# A minibinder against the NlpC/P60 domain

A loop glycine, with no side chain to shield its backbone, sits between a phenylalanine and an isoleucine at this binding site. The target is the NlpC/P60 domain of the probable endopeptidase NlpC homolog from Haemophilus influenzae.

Target sequence: LMGDKALASVYNEWVGTRYRMGGTTKRGIDCSAFMQTTFSEVFGIELPRSTAEQRHLGRKINKSELKKGDLVFFRKNNHVGVYIGNNQFMHASTGQGVTISSLDEKYWARTYTQSRRIM

Starting minibinder, 67 residues: MSRRARRLYRRLYRFLKRMLRKPRSELRRYPESTLRFWVRNFRKRGGDRSPEGRRVLREFEEVIRSL

Modelled complex:
Amino acid sequence: LMGDKALASVYNEWVGTRYRMGGTTKRGIDCSAFMQTTFSEVFGIELPRSTAEQRHLGRKINKSELKKGDLVFFRKNNHVGVYIGNNQFMHASTGQGVTISSLDEKYWARTYTQSRRIM
Amino acid sequence: MSRRARRLYRRLYRFLKRMLRKPRSELRRYPESTLRFWVRNFRKRGGDRSPEGRRVLREFEEVIRSL
Repeated sequence: LMGDKALASVYNEWVGTRYRMGGTTKRGIDCSAFMQTTFSEVFGIELPRSTAEQRHLGRKINKSELKKGDLVFFRKNNHVGVYIGNNQFMHASTGQGVTISSLDEKYWARTYTQSRRIM
Repeated sequence: MSRRARRLYRRLYRFLKRMLRKPRSELRRYPESTLRFWVRNFRKRGGDRSPEGRRVLREFEEVIRSL
């Protein structure tokens, strides 16, 4: 299985980076660009730039079957993160920047859309 | 090729080899566009630059066509 260490390394490098729509750098990054960064570092693959494209990759995964590296989508597929185990996901949050959040949190549970396994 | 580039190449090579060993029924659970996405990414990481990589690419393309 790819990458407890690789996912943690990405988080440690990027944690706290501010959210910026259209952003791709440490000066600001959006949710789908952060997935591009993560998948490039962890899997060596280049995801498409937009959440709209990313939501169609892979096969659909039931919430109960999530594994590290699965994409998780929220707000009618308009927000994306990567599952890291223990009901947690890593993402560029609009309010908090790059952070870890829980699928058990009321907001994320309520806005959950789908999950996708690309790798 | 840099050390990082070689590492990323190996990850994708191993991934494609692993997927080739899966039953066709498992591969059918992915959209064809995802299978082709994997092939595209392996090419981007230099998959067509070695005999081993070219063999994996050919085998995977044949699998895609057979699904």

All structures and binding effects here are computed, and none has been tested experimentally. Each trial makes one substitution in the best design so far and is compared with that design.

## Helices 1, 3 and 4

Binder V56, in helix 4, has no lasting contact with the target. Suppose V56A is introduced: what happens to binding?

Little change is predicted. Alanine makes no steady contact either, which probably explains the indifference, and V56 stays.

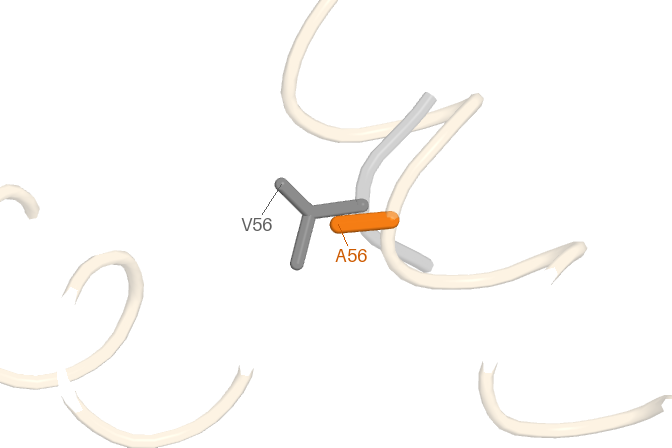
V56A, with the old side chain gray and the new one orange; target residues, blue in close-ups, are too distant to be drawn. Dashes in these pictures mark polar contacts in a single prediction; the text counts only contacts that most of the models share.

Binder L12, in helix 1, rests against target I45. Would L12A hurt the binder's grip?

Yes, it is expected to weaken binding. Alanine only grazes target G44, and neighboring contacts rearrange. A methyl group seems too short to cover the hydrophobic I45.

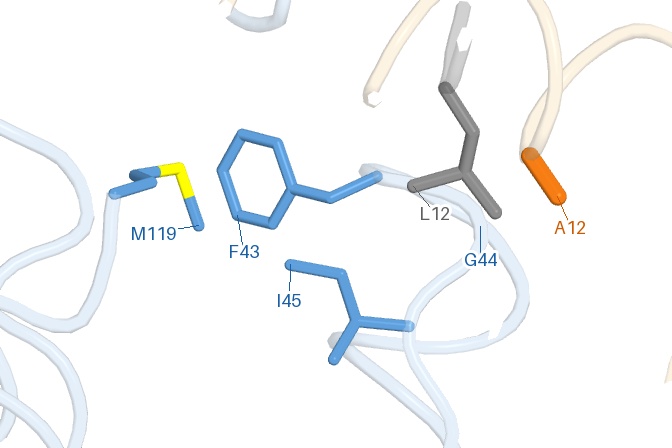
L12A with target F43, G44, I45 and M119.

Binder R45, in helix 3, lies against target G44 and hydrogen-bonds to its backbone. Does R45K send binding up, send it down or leave it flat?

Down, in the model. Lysine keeps both interactions, but others disappear, including binder L12's contact with target I45 and binder K44's salt bridge to target E46. Positive charge alone apparently cannot replace arginine here.

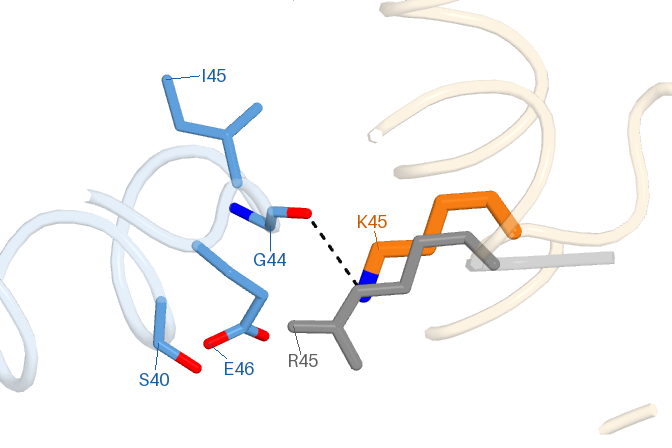
R45K with target S40, G44, I45 and E46.

## The loop before helix 3

Binder P31 only brushes target H56 and G58. Is P31L a gain, a loss or neutral for binding?

A large predicted loss. The binder can no longer be placed reliably on the target, so contacts offer no explanation. Leucine's greasy bulk may suit this loop poorly.

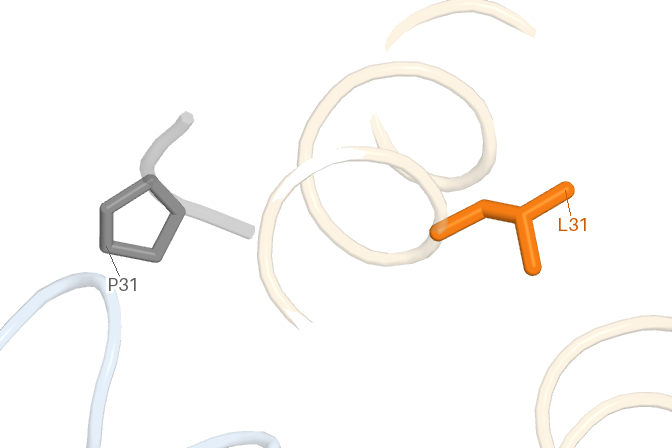
P31L, with the old binder laid onto the new pose and no target residue near enough to draw.

## Side chains along helices 1, 2 and 3

Binder F15, in helix 1, leans on target M119. What happens to binding if F15I is introduced?

Probably very little, according to the model. Isoleucine still meets M119 and also reaches target F43, suggesting that an aromatic ring is optional. With no clear advantage, the substitution is left behind.

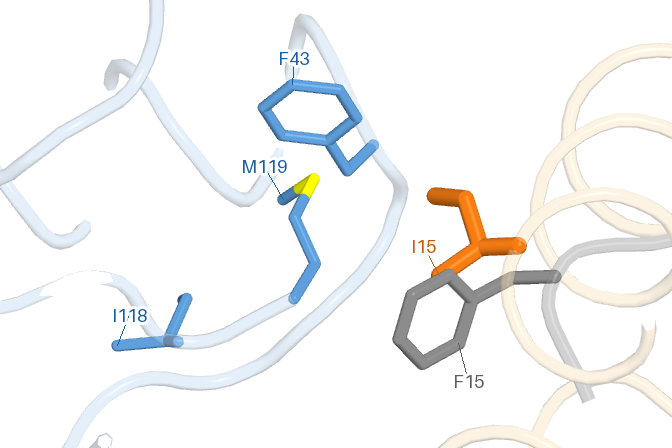
F15I with target F43, I118 and M119.

Binder F37, in helix 3, nestles among target I45, E46, L47 and L57. Would F37W loosen the binder's hold?

No, predicted binding holds steady. Tryptophan keeps those neighbors, reaches target I118 and hydrogen-bonds to the E46 backbone. Binder L12 loses target I45, however, which may cancel any benefit. F37 stays.

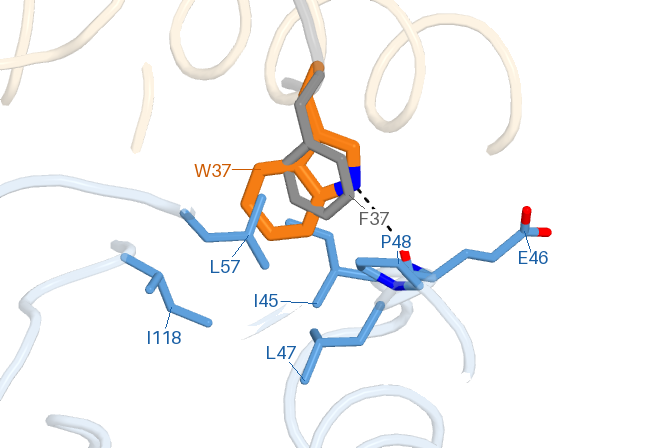
F37W with target I45, E46, L47, L57 and I118.

Back in helix 1, binder F15 touches target M119. Is binding up, down or flat with F15Y?

Down, by prediction. Tyrosine still touches M119, so the contacts do not explain the loss. Since isoleucine is tolerated, the polar hydroxyl may be unwelcome in these nonpolar surroundings.

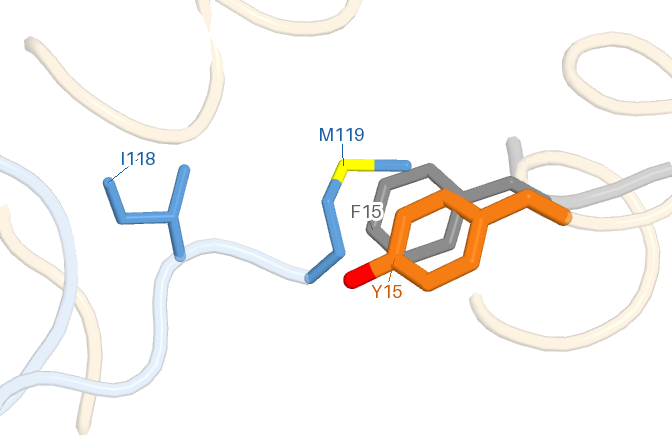
F15Y with target I118 and M119.

Binder E26, in helix 2, makes only glancing contact with target R59. Does E26D count as a gain, a loss or neutral?

Neutral, as modeled, and it is not kept. The shorter aspartate has no steady target contact, suggesting that this pairing of opposite charges contributes little.

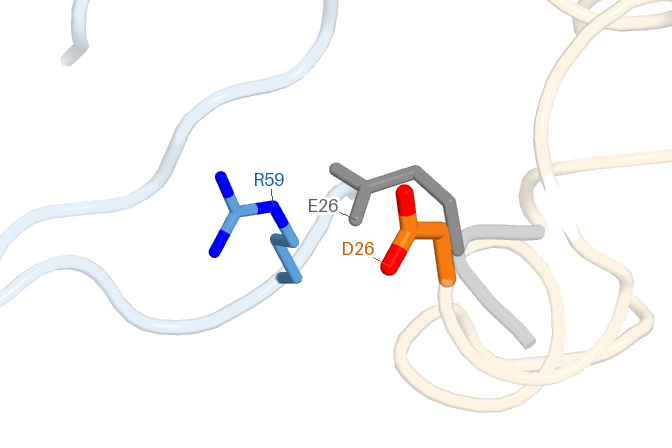
E26D with target R59.

Binder R4, in helix 1, forms a salt bridge with target E41. Suppose R4H is made: how does binding respond?

Hardly any change is expected, and R4 stays. Histidine hydrogen-bonds to E41, so a polar partner may be enough without a full positive charge.

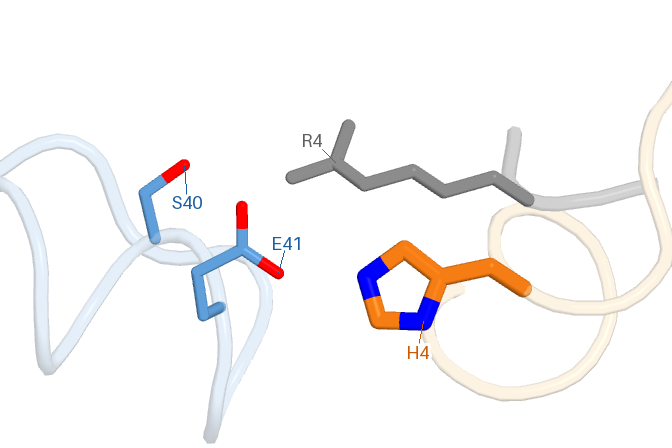
R4H with target S40 and E41.

Binder T34, in helix 3, sits against target G58 and hydrogen-bonds to its backbone. Would T34W hurt the binder's grip?

Yes, predicted binding weakens greatly, and the model finds no trustworthy arrangement of the complex. A large, rigid ring probably cannot fit so close to the target's backbone.

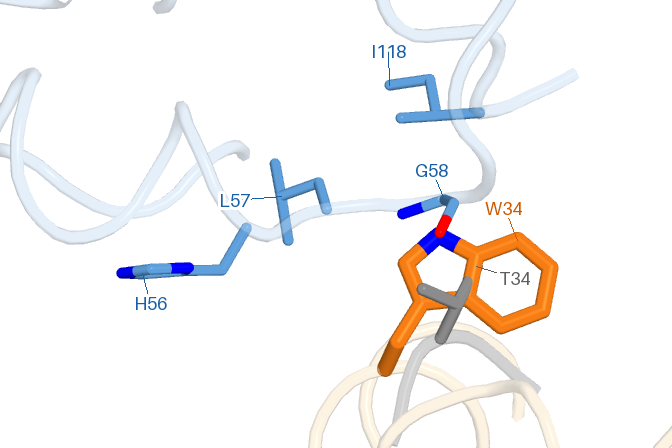
T34W with target H56, L57, G58 and I118.

Binder L12 covers target I45 from helix 1. Up, down or flat: where does L12W take binding?

Flat, in the prediction, so L12 stays. Tryptophan contacts target I45 and M119 and hydrogen-bonds to the G44 backbone. Taken with L12A, this suggests that the position needs enough bulk to reach I45 but gains little from more.

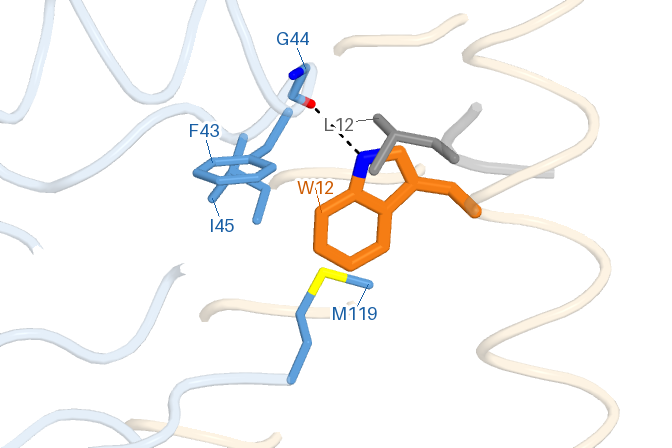
L12W with target F43, G44, I45 and M119.

## Around target G58 and R59

Binder Y30, in the loop, lies along target G58 and R59 and hydrogen-bonds to R59. Is Y30W a gain, a loss or neutral?

A predicted gain, and it becomes the best design so far. Tryptophan gives up the hydrogen bond but spreads across target R59, R117, I118 and M119, while binder R7 gains a salt bridge to target E41. The broader ring probably helps by burying nonpolar surface at the end of the target chain.

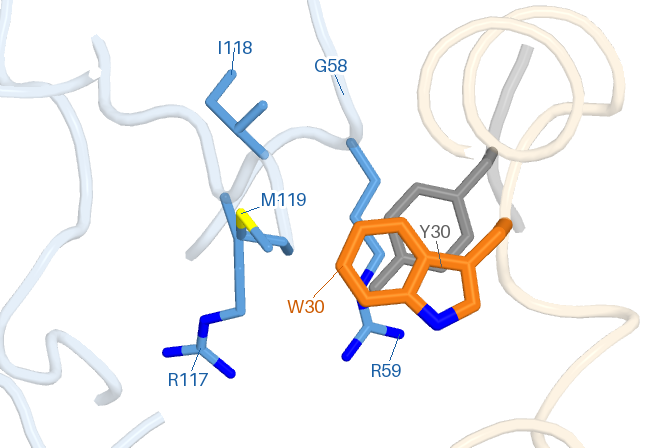
Y30W with target G58, R59, R117, I118 and M119.

With W30 in place, binder T34 still touches target G58 and bonds to its backbone. What happens to binding if T34Q is introduced?

Little change is computed, and T34 stays. Glutamine contacts target G58 and I118 and hydrogen-bonds to the backbone of each. Unlike tryptophan, a flexible polar side chain seems able to adapt to this space.

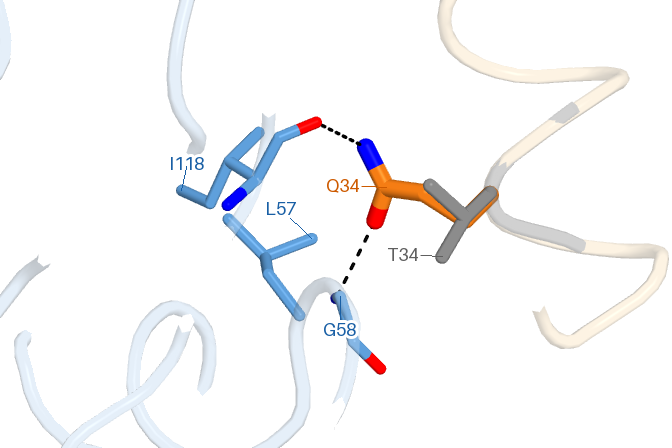
T34Q with target L57, G58 and I118.

## Helix 1, the loop and helix 3

Binder R11, in helix 1, touches target V42 and hydrogen-bonds to its backbone. Would R11I weaken the binder's hold?

No, it is predicted to improve it, and R11I joins Y30W in the best design so far. Isoleucine settles against target F43. A compact nonpolar side chain may be cheaper to bury here than a charged, flexible one.

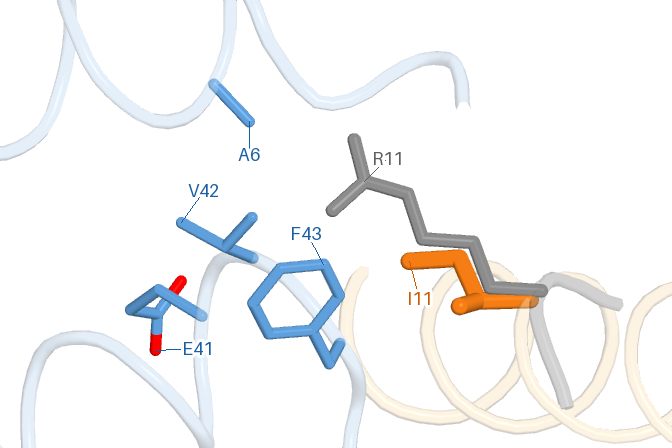
R11I with target A6, E41, V42 and F43.

Binder P31, in the loop, now rests on target G58. Is binding up, down or flat with P31D?

Flat, as modeled, and P31 stays. Aspartate only skims G58. Proline is therefore probably not essential, and the P31L result may reflect leucine itself, although the two trials start from different designs.

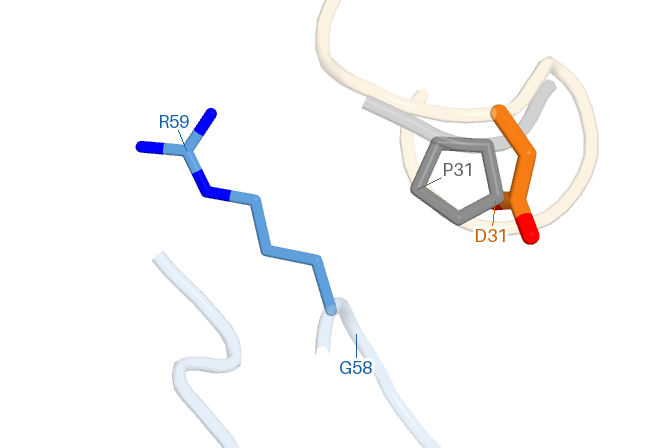
P31D with target G58 and R59.

Binder F37, in helix 3, now contacts target I45 and I118. Is F37I best labeled a gain, a loss or neutral?

A slight predicted gain, which is carried forward. Isoleucine keeps only I45. Elsewhere, binder R45 regains its fit against target G44, while binder I11 leaves target F43 and binder K44 loses its salt bridge to target E46. These mixed changes do not clearly explain the improvement.

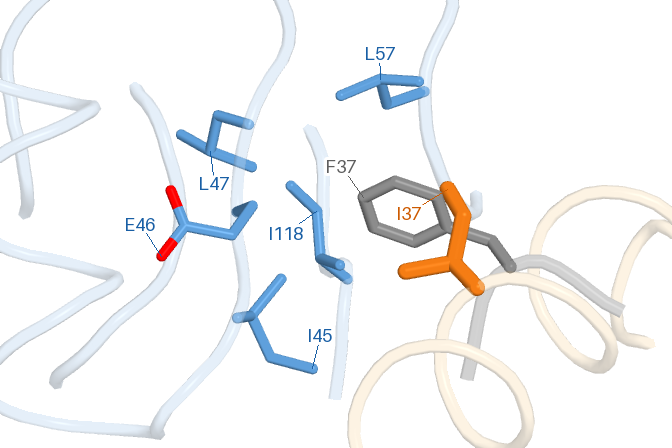
F37I with target I45, E46, L47, L57 and I118.

Binder S33, in helix 3, has no persistent target contact. Suppose S33T is introduced: what becomes of binding?

It is expected to stay about the same, and S33 is retained. Threonine also stays off the target, so its extra methyl group probably matters little.

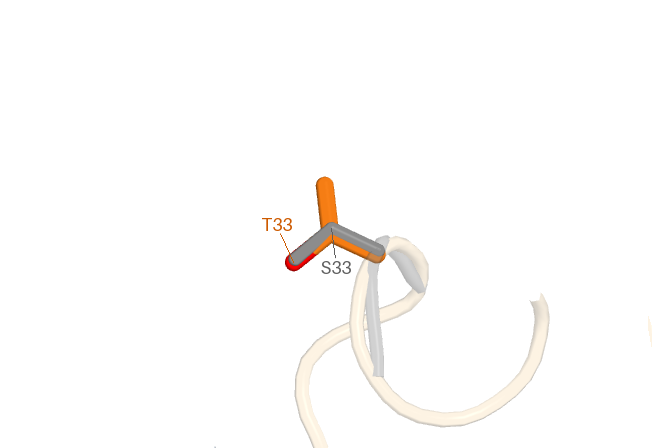
S33T, with no target residue close enough to draw.

## The whole interface

The best design overall is R11I+Y30W+F37I. It is predicted to bind far better than the starting design, and its interface is modeled with confidence.

Final sequence: MSRRARRLYRILYRFLKRMLRKPRSELRRWPESTLRIWVRNFRKRGGDRSPEGRRVLREFEEVIRSL

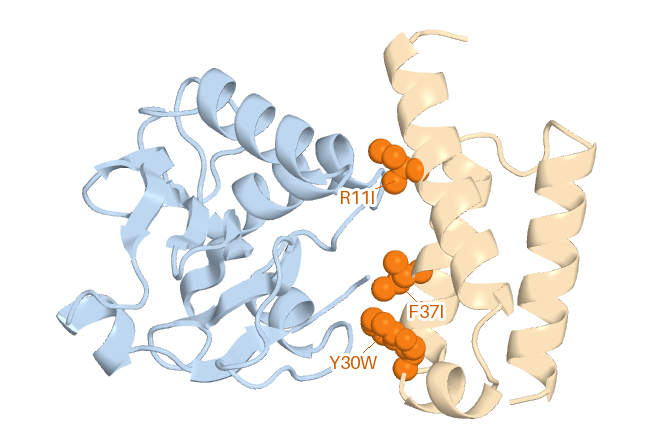
The final complex, with the target pale blue, the binder pale orange and the side chains of R11I+Y30W+F37I as orange spheres.

The predictions favor a binder that covers two neighboring nonpolar patches. At target I118 and M119, they favor tryptophan at binder position 30, supported by phenylalanine or isoleucine at 15. Around target F43 and I45, they favor isoleucine at 11, a large hydrophobic residue at 12 and a nonpolar one at 37, where isoleucine has a slight edge.

Polar contacts frame these patches. The models favor threonine or glutamine at binder position 34 for the target G58 backbone, arginine at 45 for the G44 backbone, and arginine or histidine at 4 for E41. Binder W38 and N41 also hydrogen-bond to the target's backbone, though no trial tests them.

The predictions argue against alanine at binder position 12, tyrosine at 15 and lysine at 45, and most strongly against leucine at 31 or tryptophan at 34, where the binder runs close to target G58.